# Side-chain substitutions in a minibinder for a bacterial aldolase

Our target is a bacterial putative 4-hydroxy-4-methyl-2-oxoglutarate aldolase.

Target sequence: MELKELVERFRKLATASVSDAVDKVTGERGFMTHEMKPIFNCKIVGPAVTVKEVFALKNEGPKLALQAIDSAEEGSVLVISAENAKDYALFGGLMGTGAKVNGFEGAVLDGGVRDVNELKELNFPVFSRSIVPSTTLGRIVTVASNIPVACGGVMVHPGDIIVGDTDGVVVVPRAKAEEVLLKAEEIEETERKQTEDIKELKSIVKAVEKWARI

Starting minibinder: SRARERKRRILEEFAREMPEEYAYIRRRYEEEGGGDDDETAFFYFLLEYLTPEGRRKFYRIVEAEMR

Co-folded model of the target and the binder:
């Protein structure tokens, strides 16, 4: 299945359903930590562009991260690994503007974000562990891009499908993406039918009794 | 590239809306060794020197370009 079709179909699914599907298809956790929260209500779906950052006492700008943004395909999701850097903003208005103009879906940060009002004005989705005013300059540097990284307690490989909404973020292994998609669509169809039964019977108790007799 | 063309259009529109701020930042970029051959470098340089009003206008221009 082509990447564009995968993204279009995942976009129609709740992140919770996709998370359940990853569990069922892979037997491994795909969902990120509960700390991973969006700065505003949003939906993101796209292939991961990964960036690894580490603590370092260097006055370097985020050149590797900006290069990764500038070279990525439109519709990508930026994933910044930083060893749970909650007190440092890994991303702000500068990187957000660059990502927006390069057609990114959003960003997922294993640390803090700043410039939240500016990012809202840009309508650029960001999921982060925290919101903080600090900068990374002289404290954190980018050391690699397009490698496997840990983010929010989950391993993310370049090209993995990132699915996020108000409930959080789930990582879909690219190699299993079609299987996960079909399973998530099945889960949502089953839940839709169960919801219709509850509404028609106007009773959870009566709906449970119906399902138990079947 | 589409992103490079977007950056160029955004900078042109900002220069039209905020000509004095644009000219100041362009001069400062040149004083720090920046050249005319890399509009992407200037795009990111400008973002660091915008005033609060300039930044608000710049973000609206970016959002409008991406619609």
């Amino acid at each position: 299945m082509e990447l564009k079709e995968l993204v279009e179909r995942f976009r129609k699914l709740a992140t919770a359903s996709v998370s359940d599907a990853v569990d069922k298809v892979t037997g491994e956790r795909g969902f990120m930590t509960h700390e991973m929260k969006p700065i505003f209500n949003c939906k993101i779906v796209g292939p991961a562009v990964t960036v690894k950052e580490v603590f370092a006492l260097k006055n370097e700008g985020p050149k590797l991260a900006l290069q990764a943004i500038d070279s990525a395909e439109e519709g990508s999701v930026l994933v910044i690994s930083a060893e749970n850097a909650k007190d440092y903003a890994l991303f702000g208005g500068l990187m957000g503007t660059g990502a927006k103009v390069n057609g990114f879906e959003g960003a997922v940060l294993d640390g803090g974000v700043r410039d939240v009002n500016e990012l809202k004005e840009l309508n650029f989705p960001v999921f982060s562990r925290s919101i903080v005013p600090s900068t990374t300059l002289g404290r954190i540097v980018t050391v690699a891009s397009n490698i496997p990284v840990a983010c929010g307690g989950v391993m993310v490989h370049p090209g993995d499908i990132i699915v996020g909404d108000t409930d959080g973020v789930v990582v879909v292994p690219r190699a299993k993406a079609e299987e996960v998609l079909l399973k998530a669509e099945e889960i949502e169809e089953t839940e839709r039918k169960q919801t219709e039964d509850i509404k028609e019977l106007k009773s959870i108790v009566k709906a449970v009794e119906k399902w138990a007799r079947i | 590239s589409r992103a490079r063309e977007r950056k160029r259009r955004i900078l042109e529109e900002f220069a039209r809306e905020m000509p004095e701020e644009y000219a100041y930042i362009r001069r400062r970029y040149e004083e720090e060794g920046g050249g005319d051959d890399d509009e992407t470098a200037f795009f990111y340089f400008l973002l660091e020197y915008l005033t609060p009003e300039g930044r608000r206008k710049f973000y609206r221009i970016v959002e409008a370009e991406m619609r």

Every structure and outcome we discuss is computed, and none is measured by experiment.

## 1. A3->G and Y44->R

We begin with A3->G in the binder's helix 1 and Y44->R in helix 3. Predicted affinity goes down sharply.

In the parent, our best design so far, A3 rests against target N102. Y44 lies against target L66, L94 and G98 and hydrogen-bonds to D70. The mutant cannot be placed reliably, so we can only infer a cause: arginine may suit that largely nonpolar patch poorly, and glycine may loosen the helix.

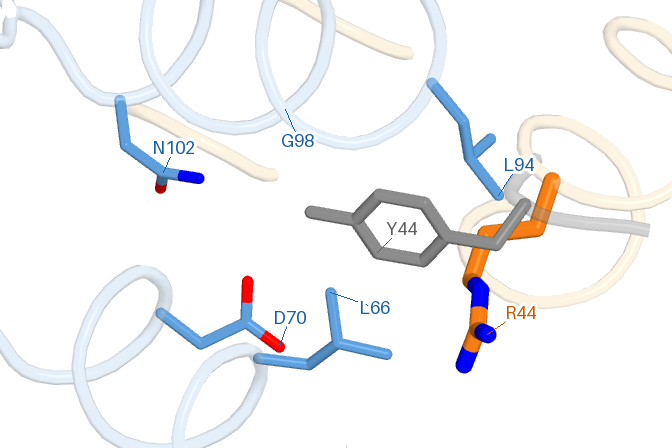
Y44->R beside target L66, D70, L94 and G98, with the old side chain gray, the new one orange and target residues blue. These views use one predicted model apiece and draw its polar contacts as dashes; the description keeps to bonds found in a majority of the models.

## 2. R4->E and T40->N

Next come R4->E in helix 1 and T40->N in helix 3. Together they are predicted to make a better binder.

Position 4 makes no lasting target contact in either form. T40 only grazes target D70, whereas N40 hydrogen-bonds to it, and binder Y44 now also nestles against D70. Asparagine's amide is a natural donor to a carboxylate, which offers a plausible explanation, though we cannot separate the substitutions. We carry both forward.

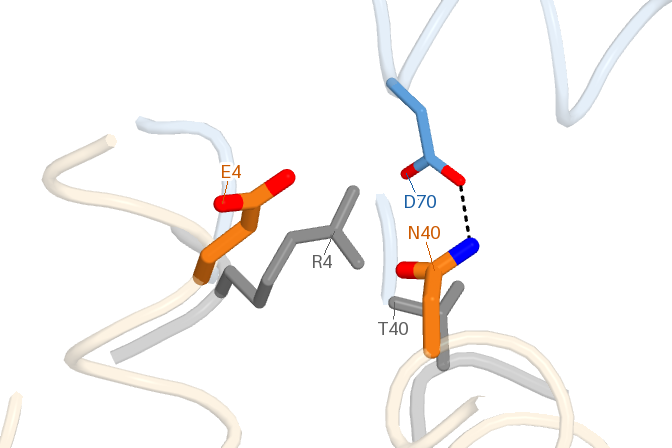
T40->N and R4->E, with target D70.

## 3. A3->E

Now take A3->E in helix 1. This form is expected to grip the target far less tightly.

Glutamate still touches target N102, but binder R6 and I10 lose their packing against target V101, and binder N40 loses its bond to target D70. Perhaps accommodating a longer, charged side chain shifts the binder. We keep alanine.

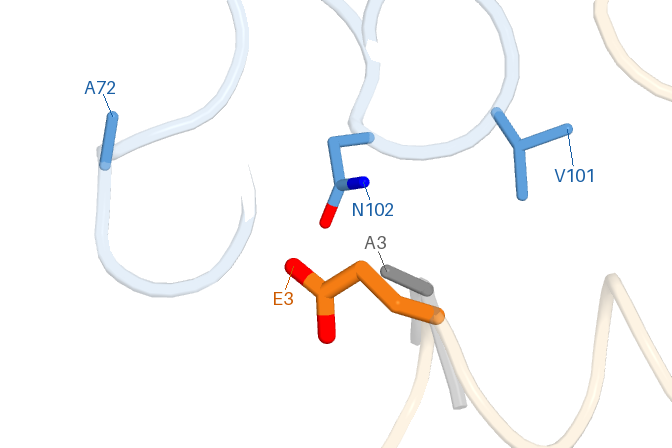
A3->E near target A72, V101 and N102.

## 4. E17->Q

What about E17->Q, further along helix 1? Predicted affinity stays about the same.

Neither side chain engages the target consistently. Elsewhere, the salt bridge from binder E63 to target K100 disappears, suggesting that it contributes little. The parent stays.

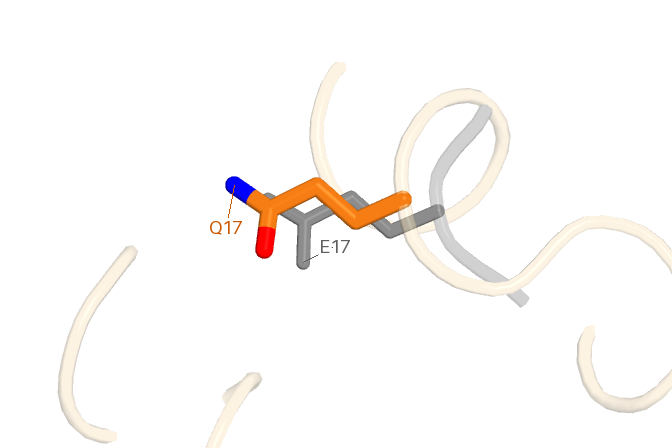
E17->Q, with no target residue near enough to draw.

## 5. E63->L

We turn to helix 4 with E63->L. The prediction is a better binder than the parent.

Leucine gives up the salt bridge to target K100 and settles against target L122. Exposed ion pairs compete with water and often gain little, so covering a nonpolar side chain may be the better trade. This mutant becomes the parent.

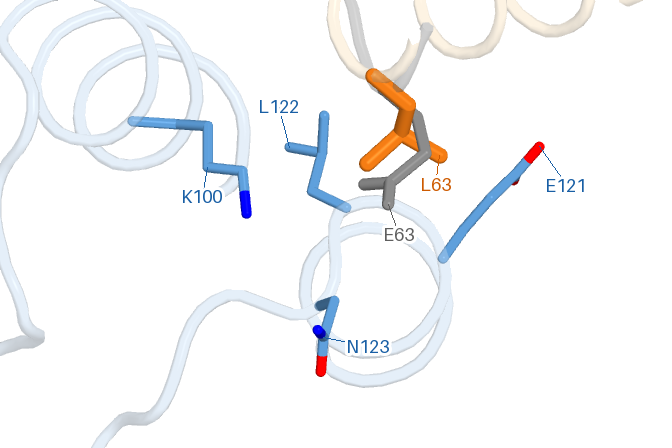
E63->L among target K100, E121, L122 and N123.

## 6. A3->P

Back in helix 1, we have A3->P. The proline form is modelled to hold on about as tightly.

Like alanine, proline leans on target N102. It is compact and often tolerated in a helix's first turn, which may explain why it fits where glutamate does not. The parent keeps A3.

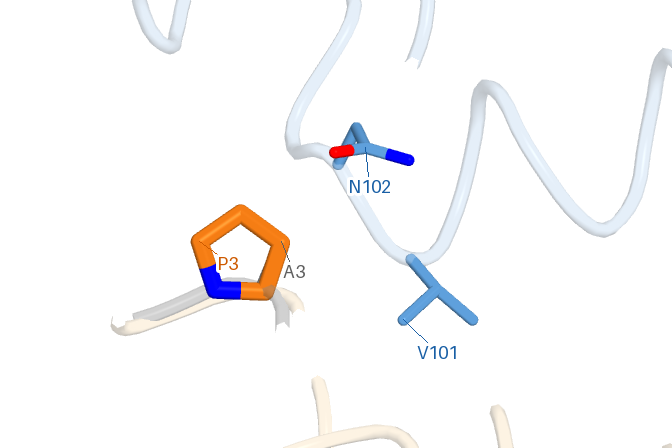
A3->P beside target V101 and N102.

## 7. K7->Y

One turn along that helix is K7->Y. Computed affinity falls steeply.

Lysine forms a salt bridge with target D70 while lying against target V101. Tyrosine retains the V101 contact and hydrogen-bonds to target N102, but the bridge is gone. Binder N40 also loses its bond to D70, and binder V62 its contact with V101. The new hydrogen bond apparently cannot make up for these losses, and we keep lysine.

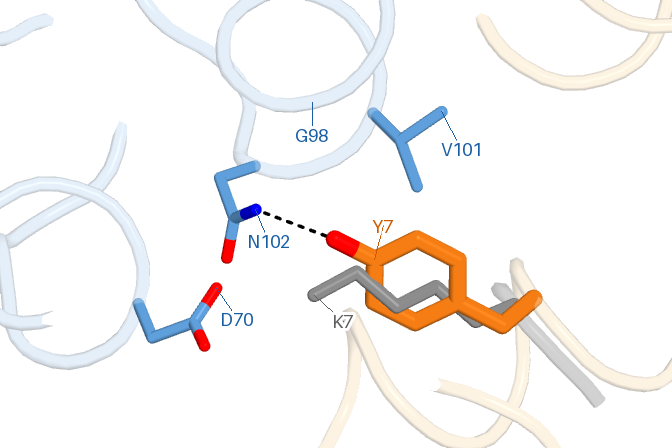
K7->Y with target D70, G98, V101 and N102.

## 8. F43->Y

In helix 3, F43->Y adds a single hydroxyl. It is predicted to leave us with a far poorer binder.

F43 sits against target T97, and the mutant has no dependable bound arrangement to inspect. The hydroxyl may crowd the interface or be buried without a partner, but the contacts cannot tell us. Phenylalanine stays.

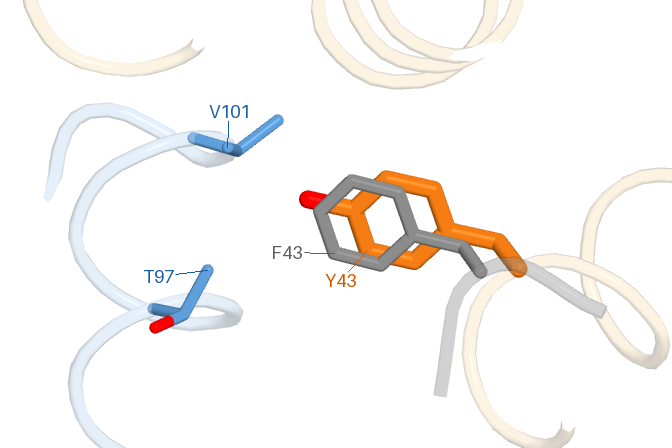
F43->Y near target T97 and V101.

## 9. R6->W and F43->S

This mutant combines R6->W in helix 1 with F43->S in helix 3. Its predicted grip is much weaker.

Consider what R6 does in the parent: it pairs with target E74, hydrogen-bonds to the backbone of target V101 and lies against that valine. Tryptophan cannot supply the charge, and serine lacks the ring that meets target T97. The mutant's placement is uncertain, and either loss could be responsible. We take neither substitution.

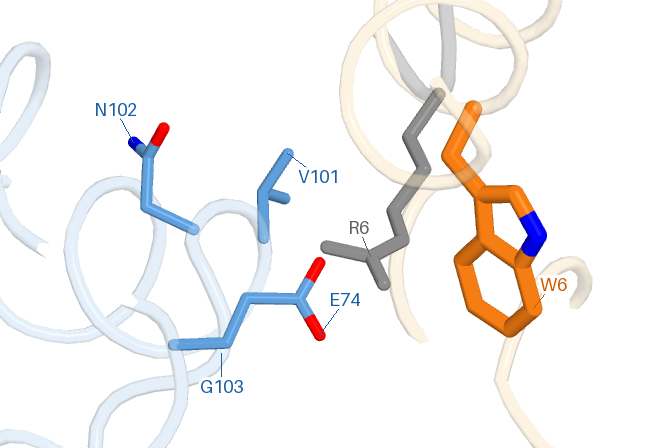
R6->W with target E74, V101, N102 and G103.

## 10. I10->R and Y59->D

Here we pair I10->R in helix 1 with Y59->D in helix 4. Predicted affinity drops a long way.

In the parent, I10 touches target V101, while Y59 spreads across target E118, E121 and L122 and hydrogen-bonds to E118. No trustworthy complex emerges for the mutant. Aspartate would plausibly repel those glutamates, and arginine would bring charge to a nonpolar contact, but we cannot apportion the damage. The parent stands.

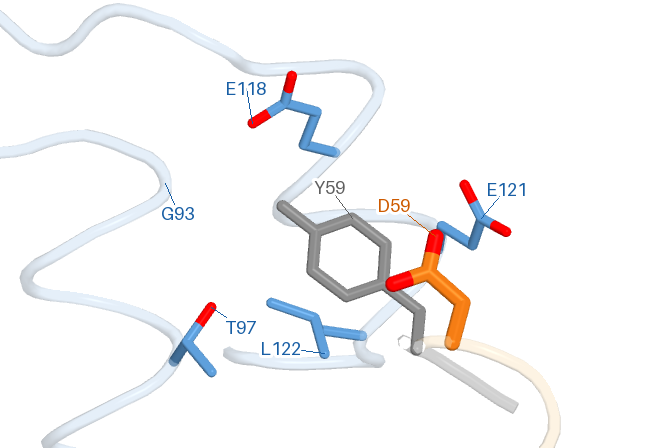
Y59->D laid onto the parent's pose, with target G93, T97, E118, E121 and L122.

## 11. Y44->E and L63->M

Now consider Y44->E in helix 3 with L63->M in helix 4. We get a much poorer predicted binder.

Methionine preserves the contact with target L122. Glutamate, however, gives up tyrosine's broad packing and puts a negative charge near target D70. The bond from binder N40 to D70 goes too, as does the contact of binder V62 with target V101. Position 44 is the likelier cause, although it is not tested alone. Neither substitution is kept.

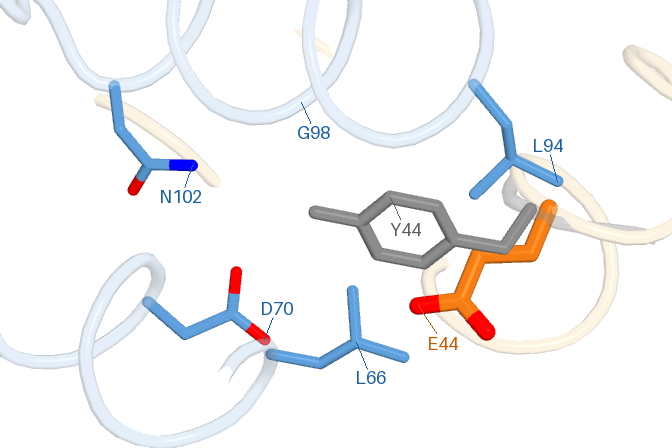
Y44->E beside target L66, D70, L94 and G98.

## 12. R56->H and M66->W

Both R56->H and M66->W lie in helix 4. This form is expected to grip about as tightly as the parent.

Histidine hydrogen-bonds to target E121, which arginine merely brushes. Tryptophan keeps methionine's contacts with target K100 and V101 and extends to G103, while binder F43 now reaches V101. Notice that these added contacts bring no clear gain, for reasons they do not reveal. We stay with the parent.

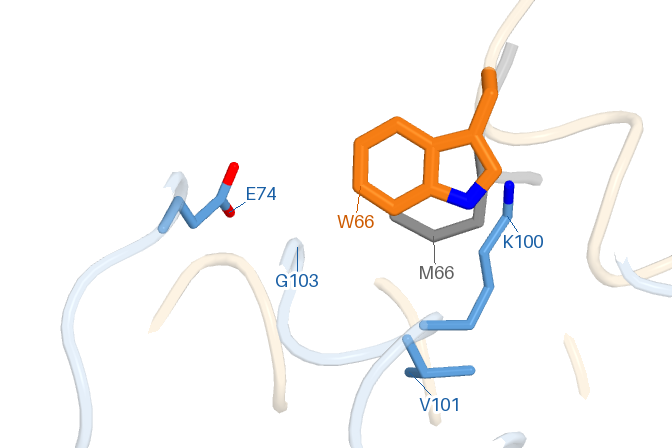
M66->W with target E74, K100, V101 and G103.

## 13. R56->F

Staying in helix 4, we try R56->F alone. Computed affinity is essentially unchanged.

Phenylalanine, like arginine, only skims target E121. This position seems peripheral enough that its charge matters little, and R56 remains.

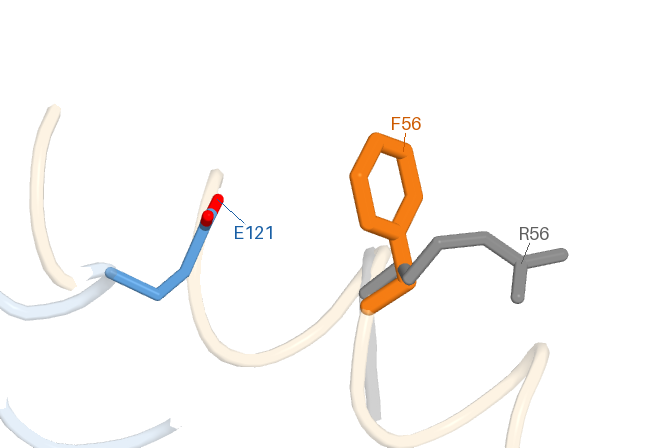
R56->F near target E121.

## 14. L47->V

In helix 3 we have L47->V. Against the parent, it is predicted to give a better binder.

Both side chains meet target L94 and T97, so the contacts do not explain the gain. The shorter valine may simply fit more comfortably. We carry it forward.

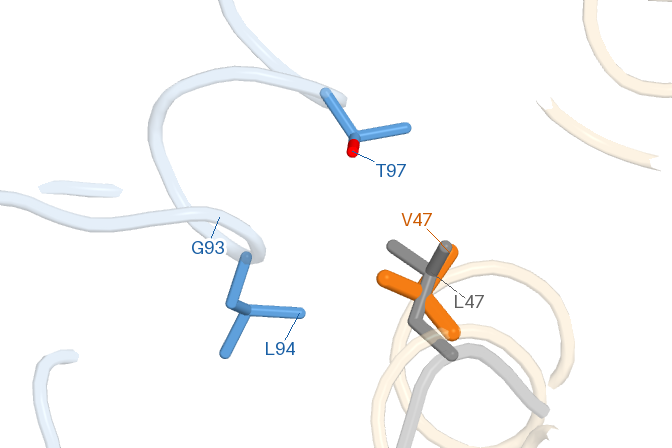
L47->V with target G93, L94 and T97.

## 15. K7->M and V47->L

This mutant has K7->M in helix 1 and V47->L in helix 3. It is modelled to grip less tightly.

Methionine still touches target V101 but cannot form the salt bridge to target D70. Binder N40 loses its bond to D70, Y44 its packing there, and I10 its contact with V101. Leucine keeps the contacts with target L94 and T97, yet it reverses a favorable substitution, so both changes may contribute. We keep the parent.

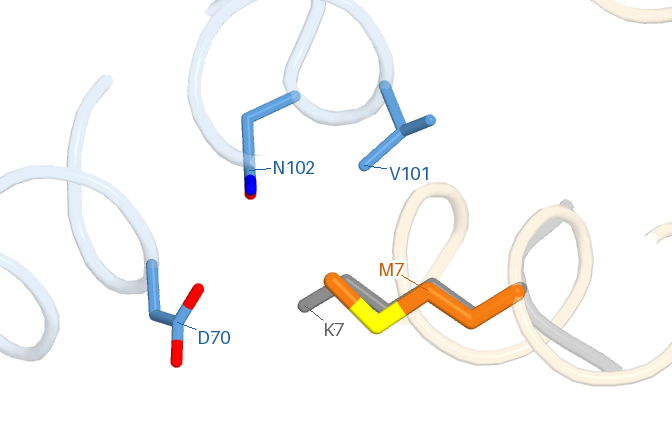
K7->M beside target D70, V101 and N102.

## What this target wants from a binder

Our best design carries R4->E, T40->N, L47->V and E63->L. It is predicted to bind far better than the start, with a confidently modelled interface.

Final sequence: SRAEERKRRILEEFAREMPEEYAYIRRRYEEEGGGDDDENAFFYFLVEYLTPEGRRKFYRIVLAEMR

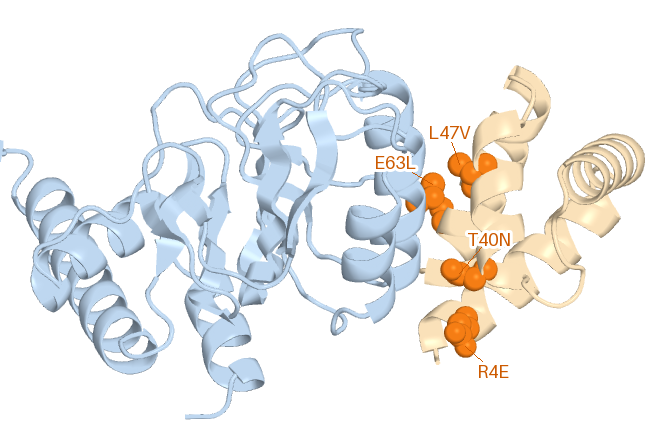
The final complex, with the target pale blue, the binder pale orange and side chains that differ from the start as orange spheres.

The predictions favor complementary partners for the target's acidic residues. Target D70 takes a positive charge from binder K7 and hydrogen bonds from N40 and Y44. Target E74 pairs with binder R2 and R6, and target E118 bonds to binder Y59.

They also favor well-fitted nonpolar contacts: binder Y44 across target L66, L94 and G98, phenylalanine at 43 against target T97, and valine over leucine at 47. Binder I10 meets target V101, and leucine at 63 against target L122 does better than a salt-bridging glutamate. Binder position 3 suits a compact residue, while 17 and 56 tolerate the substitutions tried.

What should we avoid in the binder? The predictions argue against glutamate at 3 and tyrosine at 7 or 43. With less certainty, because the substitutions come in pairs, they also discourage charges at 10, 44 or 59 and the loss of R6.